The target is an anti-sigma factor antagonist from Mycobacteriaceae: MDGQLCTENWVGRVAVVAASGDLDMLTAPQLRDAVQAALAKDPTGLIVDLTSVEFLGSAGMQVLMETHNQTDGAQTRFAVVADGPATSRPLKITGIADLIDLFSSLDDALGNLTA

The starting binder is an antibody Fv: VH: EVQLQESGPSLVKPSQTLSLTCSVTGDSITSSSWSWIRKFPGNKLEYMGYISYKGAAVYHPSLKSRISITRDTSKNQYYLQLNSVTTEDTATYYCARHRLEYWGQGTSVTVSS VL: DIVLTQSPATLSVTPGDSVSLSCRASQSVVSLLHWYQQKSHESPRLLIKYASTLLSGIPSRFSGSGSGTDFTLSINSVETEDFGMYFCQQSFGELFTFGGGTKLEIK

The site spans helical target residues, including Gln62, Glu66, His68, Asn69 and Ala97 to Leu99, and loops at Asp72 to Ala74 and Ile100 to Leu102. Binder residues carry a VH or VL label, unlabelled residues are the target's, and numbering is sequential along each chain. All structures and outcomes here come from computation, not experiment.

## Mutant 1

Problem: VL Tyr50 in CDR-L2 packs against Gln70, while VL Phe92 in CDR-L3 rests on Gln62 and hydrogen-bonds to it through its own backbone. Does VL Tyr50Asn with VL Phe92Tyr lose or gain predicted affinity?

Solution: It gains predicted affinity, and both swaps carry forward. VL Asn50 only grazes Gln70, VL Tyr92 keeps both Gln62 contacts, and VH Lys54 now touches Leu99. These contacts do not explain the gain, and neither swap can take sole credit.

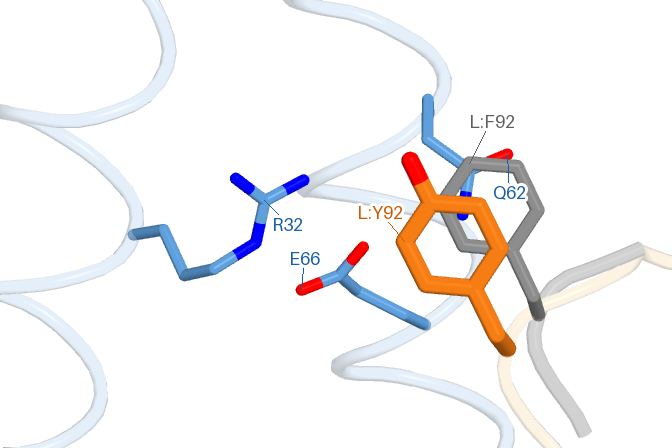
VL Phe92Tyr near Arg32, Gln62 and Glu66, with the old side chain gray, the new one orange and target residues blue. Throughout, dashed lines are the polar contacts of just the one model drawn; a bond that most other predictions lack is treated as absent in the text.

## Mutant 2

Problem: The backbone of VL Gly93 in CDR-L3 hydrogen-bonds to Asn69. Would VL Gly93Ile be expected to bind more weakly than the running best, or more strongly?

Solution: Much more weakly, most likely. No reliable bound structure emerges. Glycine takes little room and permits unusual backbone angles, so a branched side chain may crowd or distort this loop.

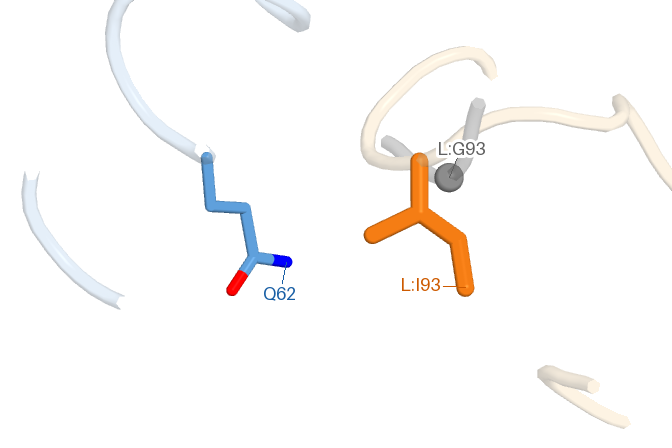
VL Gly93Ile shown with Gln62.

## Mutant 3

Problem: VH Ser31 in CDR-H1 just brushes Gly73. What is the binding verdict on VH Ser31Arg?

Solution: Favorable: stronger predicted binding, so the swap joins the running best. The arginine also only brushes Gly73, leaving direct contacts no help as an explanation. Its positive charge may suit this acidic site from a distance.

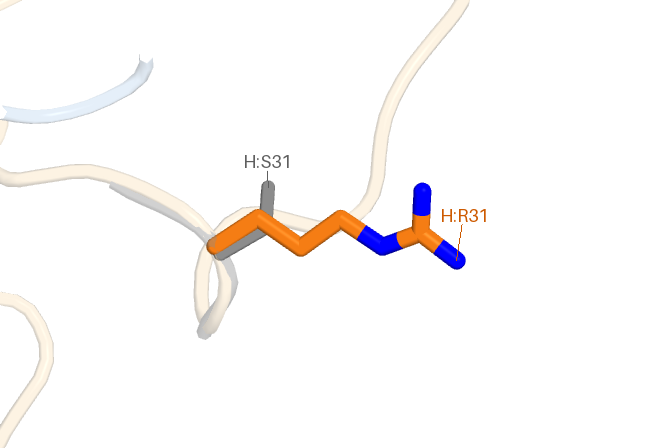
VH Ser31Arg, with no target residue close enough to draw.

## Mutant 4

Problem: VH Ser33 in CDR-H1 hydrogen-bonds to Asp72 through both backbone and side chain. VH Tyr53 in CDR-H2 lies against His68 and Asp101, bonding to the latter's backbone. What does VH Ser33Met with VH Tyr53Ile do to the interaction?

Solution: It greatly loosens the predicted interaction, and the complex cannot be modelled with confidence. Both swaps remove a hydrogen-bonding hydroxyl, so either could be responsible.

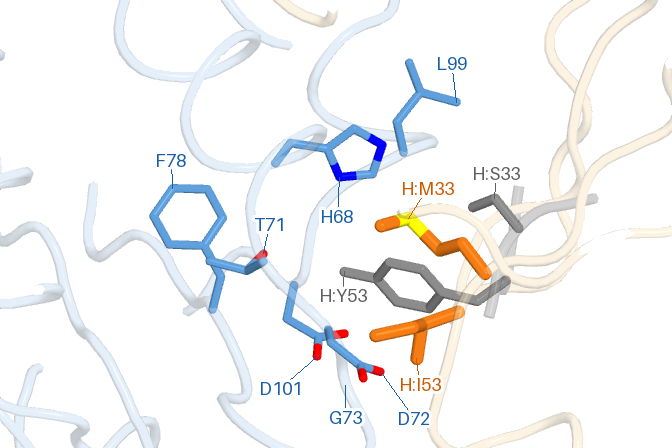
VH Ser33Met and VH Tyr53Ile near His68, Asp72 and Asp101.

## Mutant 5

Problem: VH Ser32 in CDR-H1 makes only glancing contact with Asp72 and Gly73. Does VH Ser32Asn make this a weaker binder?

Solution: Yes, it is predicted to be weaker. VH Asn32 hydrogen-bonds to Asp72 and the Gly73 backbone, VH Arg97 gains a salt bridge to Asp72, and VH Tyr50 bonds to His68. However, VH Ser33 loses both bonds to Asp72, and VH His98 shifts its packing from Asp72 to Asn69. The new contacts apparently fail to repay those displaced.

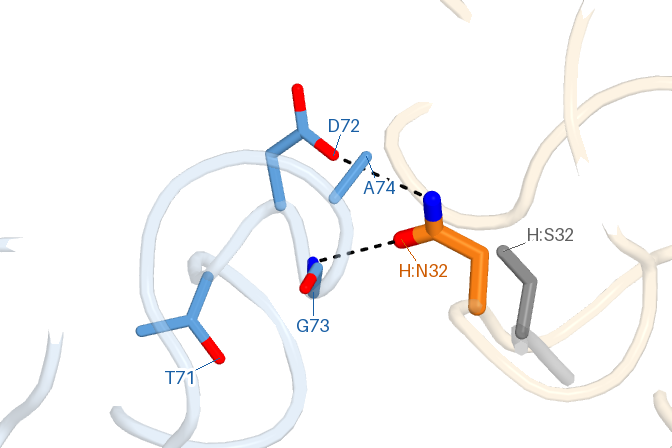
VH Ser32Asn beside Thr71, Asp72, Gly73 and Ala74.

## Mutant 6

Problem: VH His98 in CDR-H3 hydrogen-bonds to Asn69 and leans on Asp72. Does VH His98Phe help, hurt or make no difference?

Solution: It hurts predicted binding badly. Phenylalanine packs against both residues but forms no hydrogen bond, and a bond gained between VH Tyr53 and Asp101 does not rescue it. This polar spot probably needs histidine's ring nitrogens.

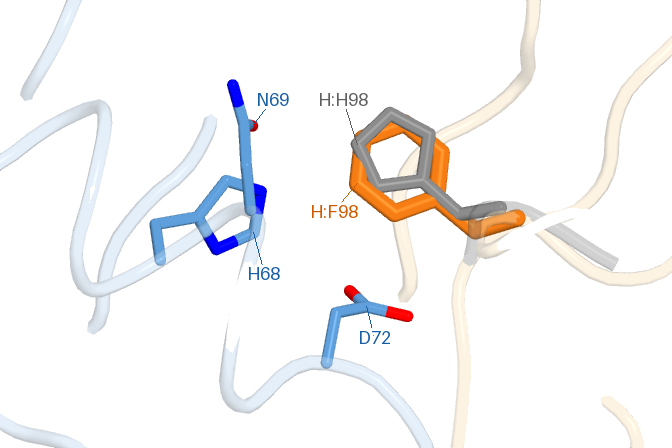
VH His98Phe among His68, Asn69 and Asp72.

## Mutant 7

Problem: VH Lys54 in CDR-H2 hydrogen-bonds to the backbones of Ala97 and Ile100 and lies along Asp98, Leu99 and Ile100. VL Tyr92 holds Gln62. Does VH Lys54Trp with VL Tyr92Phe lose or gain affinity?

Solution: It loses a great deal of predicted affinity, with no dependable pose. Phenylalanine at VL 92 was compatible with the starting complex, so suspicion falls on the tryptophan, which probably cannot reach backbone carbonyls as slender lysine does.

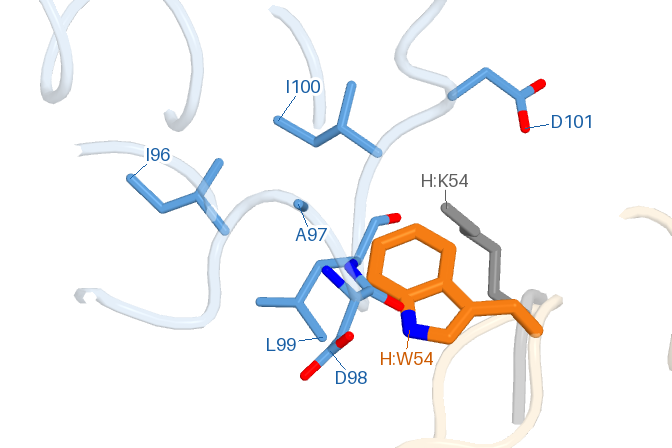
VH Lys54Trp laid onto the earlier pose, beside Ala97 to Asp101.

## Mutant 8

Problem: VH Arg97 in CDR-H3 hardly reaches Gly73, and VL Leu32 in CDR-L1 packs against Glu66. Would VH Arg97Ile with VL Leu32Ile bind more weakly or more strongly?

Solution: More weakly, by prediction. Each isoleucine repeats its predecessor's contact, so the cause is unclear. Losing a positive charge near an acidic surface might matter, but the swaps cannot be separated.

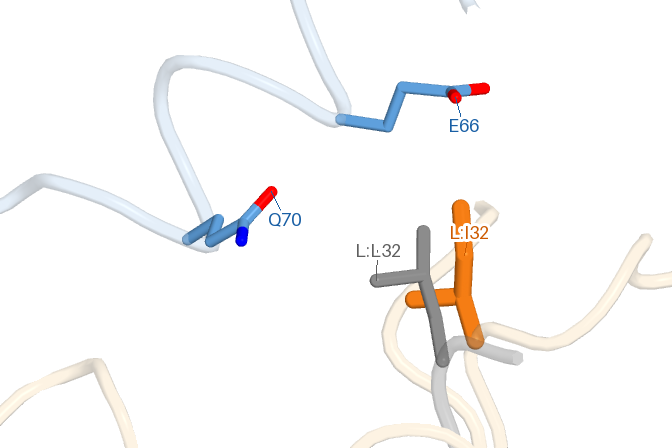
VL Leu32Ile next to Glu66 and Gln70.

## Mutant 9

Problem: VH Ser33 makes two hydrogen bonds to Asp72. What is the verdict on VH Ser33Asp?

Solution: Strongly unfavorable: much weaker predicted binding, without a trustworthy complex. A carboxylate replaces a small hydrogen-bond donor and likely repels Asp72.

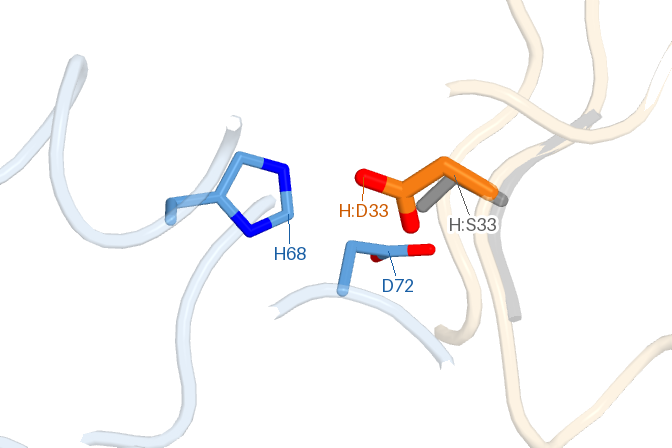
VH Ser33Asp laid onto the earlier pose, near His68 and Asp72.

## Mutant 10

Problem: VH Ser33 bonds to Asp72, and VH Lys54 to the Ala97 and Ile100 backbones. What does VH Ser33His with VH Lys54His do to the interaction?

Solution: The predicted interaction loosens sharply, and the binder's placement becomes uncertain. Histidine can donate hydrogen bonds, but it may be too bulky to replace serine and too short to replace lysine.

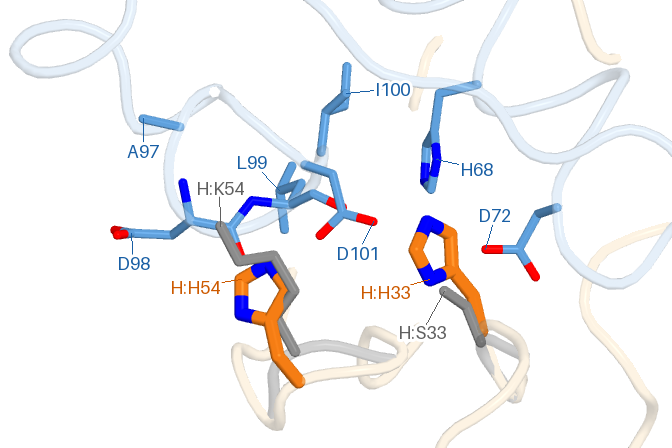
VH Ser33His and VH Lys54His laid onto the earlier pose, near Asp72 and Ala97 to Asp101.

## Mutant 11

Problem: VH Lys54 spans Ala97 to Ile100, and VL Phe96 in CDR-L3 sits against Asn69. Does VH Lys54Asn with VL Phe96Leu make a weaker binder?

Solution: Yes, far weaker in the prediction, which settles on no clear pose. Asparagine lacks lysine's reach and charge, while leucine offers less surface than phenylalanine. Either loss could contribute.

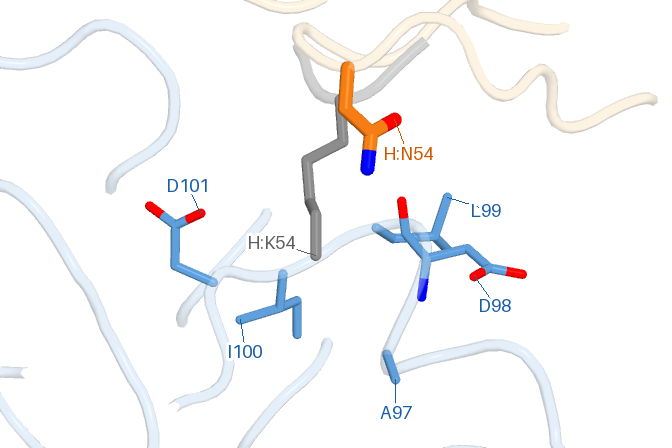
VH Lys54Asn laid onto the earlier pose, beside Ala97 to Asp101.

## Mutant 12

Problem: VH Ser52 in CDR-H2 touches Leu99, close to the backbone bonds made by VH Lys54. How does VH Ser52Met with VH Lys54His rate: helpful, harmful or neutral?

Solution: Very harmful to predicted binding, with no convincing complex. Methionine might crowd Leu99, but replacing the lysine could account for the loss by itself.

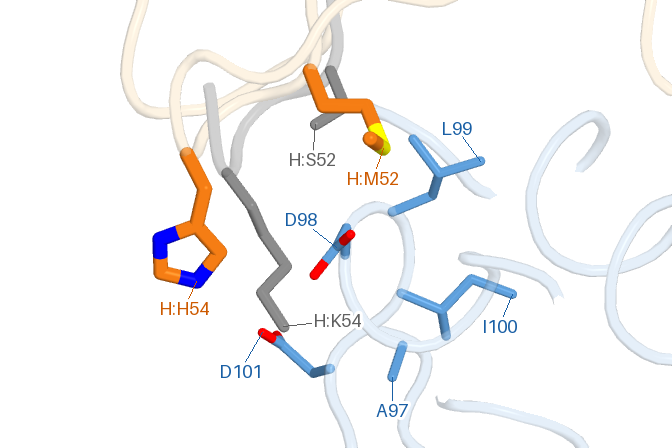
VH Ser52Met and VH Lys54His laid onto the earlier pose, near Asp98, Leu99 and Ile100.

## Mutant 13

Problem: VH Ser32 skims Asp72 and Gly73, while VH Ser33 bonds twice to Asp72. Does VH Ser32Trp with VH Ser33Pro lose or gain affinity?

Solution: Predicted affinity falls steeply, and the bound arrangement is unresolved. Proline has neither a hydroxyl nor a backbone NH to offer Asp72, and tryptophan may add crowding.

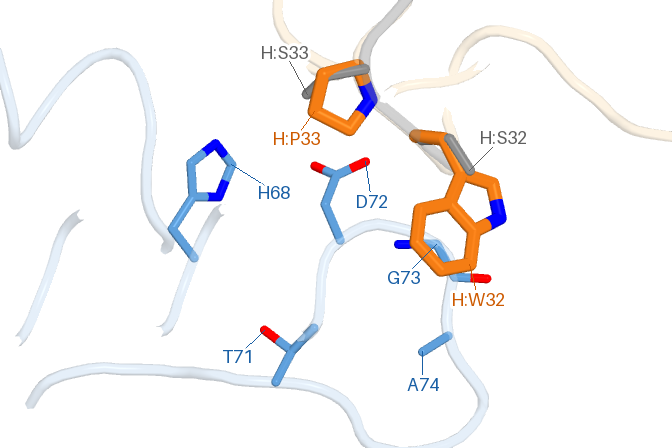
VH Ser32Trp and VH Ser33Pro laid onto the earlier pose, near His68, Asp72 and Gly73.

## Mutant 14

Problem: VL Leu32 rests against Glu66. Would VL Leu32Asn bind more weakly than the running best, or more strongly?

Solution: More strongly, the prediction says, and the swap is kept. VL Asn32 hydrogen-bonds to Glu66, and VL Glu94 gains contact with Leu99. An amide donor probably suits the carboxylate better than a hydrocarbon of similar size.

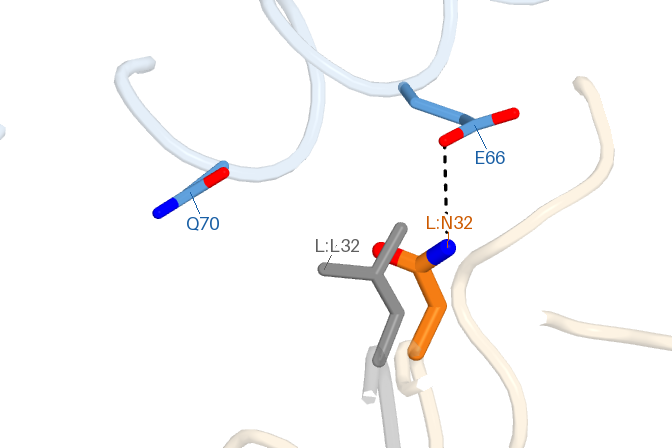
VL Leu32Asn next to Glu66 and Gln70.

## Mutant 15

Problem: VH Lys54 packs along Asp98 to Ile100 and bonds to the Ala97 and Ile100 backbones. What is the verdict on VH Lys54Ile?

Solution: Unfavorable: far weaker predicted binding, with no credible pose. This lone swap isolates the position, and suggests that hydrophobic packing cannot replace lysine's long reach and charged tip.

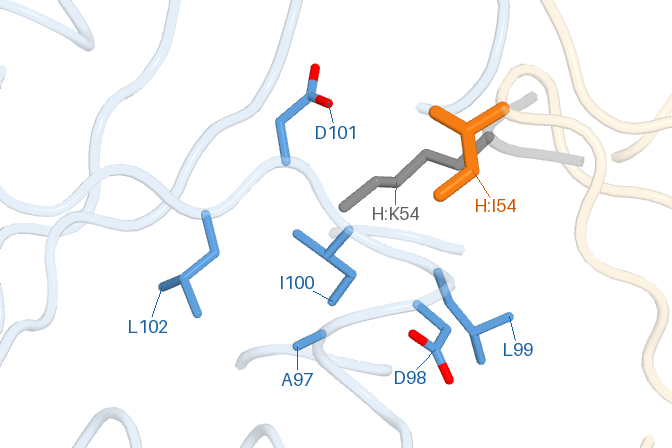
VH Lys54Ile laid onto the earlier pose, beside Ala97 to Leu102.

## What the target wants

The best design is mutant 14, carrying VH Ser31Arg, VL Leu32Asn, VL Tyr50Asn and VL Phe92Tyr. It is predicted to bind far better than the start, with a confidently modelled interface.

Its sequence is: VH: EVQLQESGPSLVKPSQTLSLTCSVTGDSITRSSWSWIRKFPGNKLEYMGYISYKGAAVYHPSLKSRISITRDTSKNQYYLQLNSVTTEDTATYYCARHRLEYWGQGTSVTVSS VL: DIVLTQSPATLSVTPGDSVSLSCRASQSVVSNLHWYQQKSHESPRLLIKNASTLLSGIPSRFSGSGSGTDFTLSINSVETEDFGMYFCQQSYGELFTFGGGTKLEIK

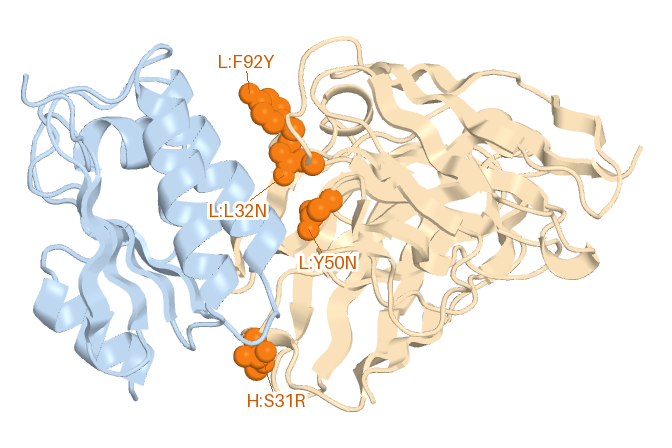
The final complex, with the target pale blue, the binder pale orange and side chains changed from the start as orange spheres.

The predictions favor precisely placed polar groups: a small serine at VH 33 for Asp72, a long, positive lysine at VH 54 for the Ala97 and Ile100 backbones, and histidine at VH 98 for Asn69. Glycine at VL 93 keeps another bond to Asn69, and asparagine at VL 32 suits Glu66. Arginine is favored at peripheral VH 31. Aromatic rings at VH 53, VL 92 and VL 96 supply packing, though none is tested alone.

The predictions argue against an acid facing Asp72, bulk at VL 93, nonpolar replacements for hydrogen-bonding side chains, and new bonds that displace those of VH Ser33.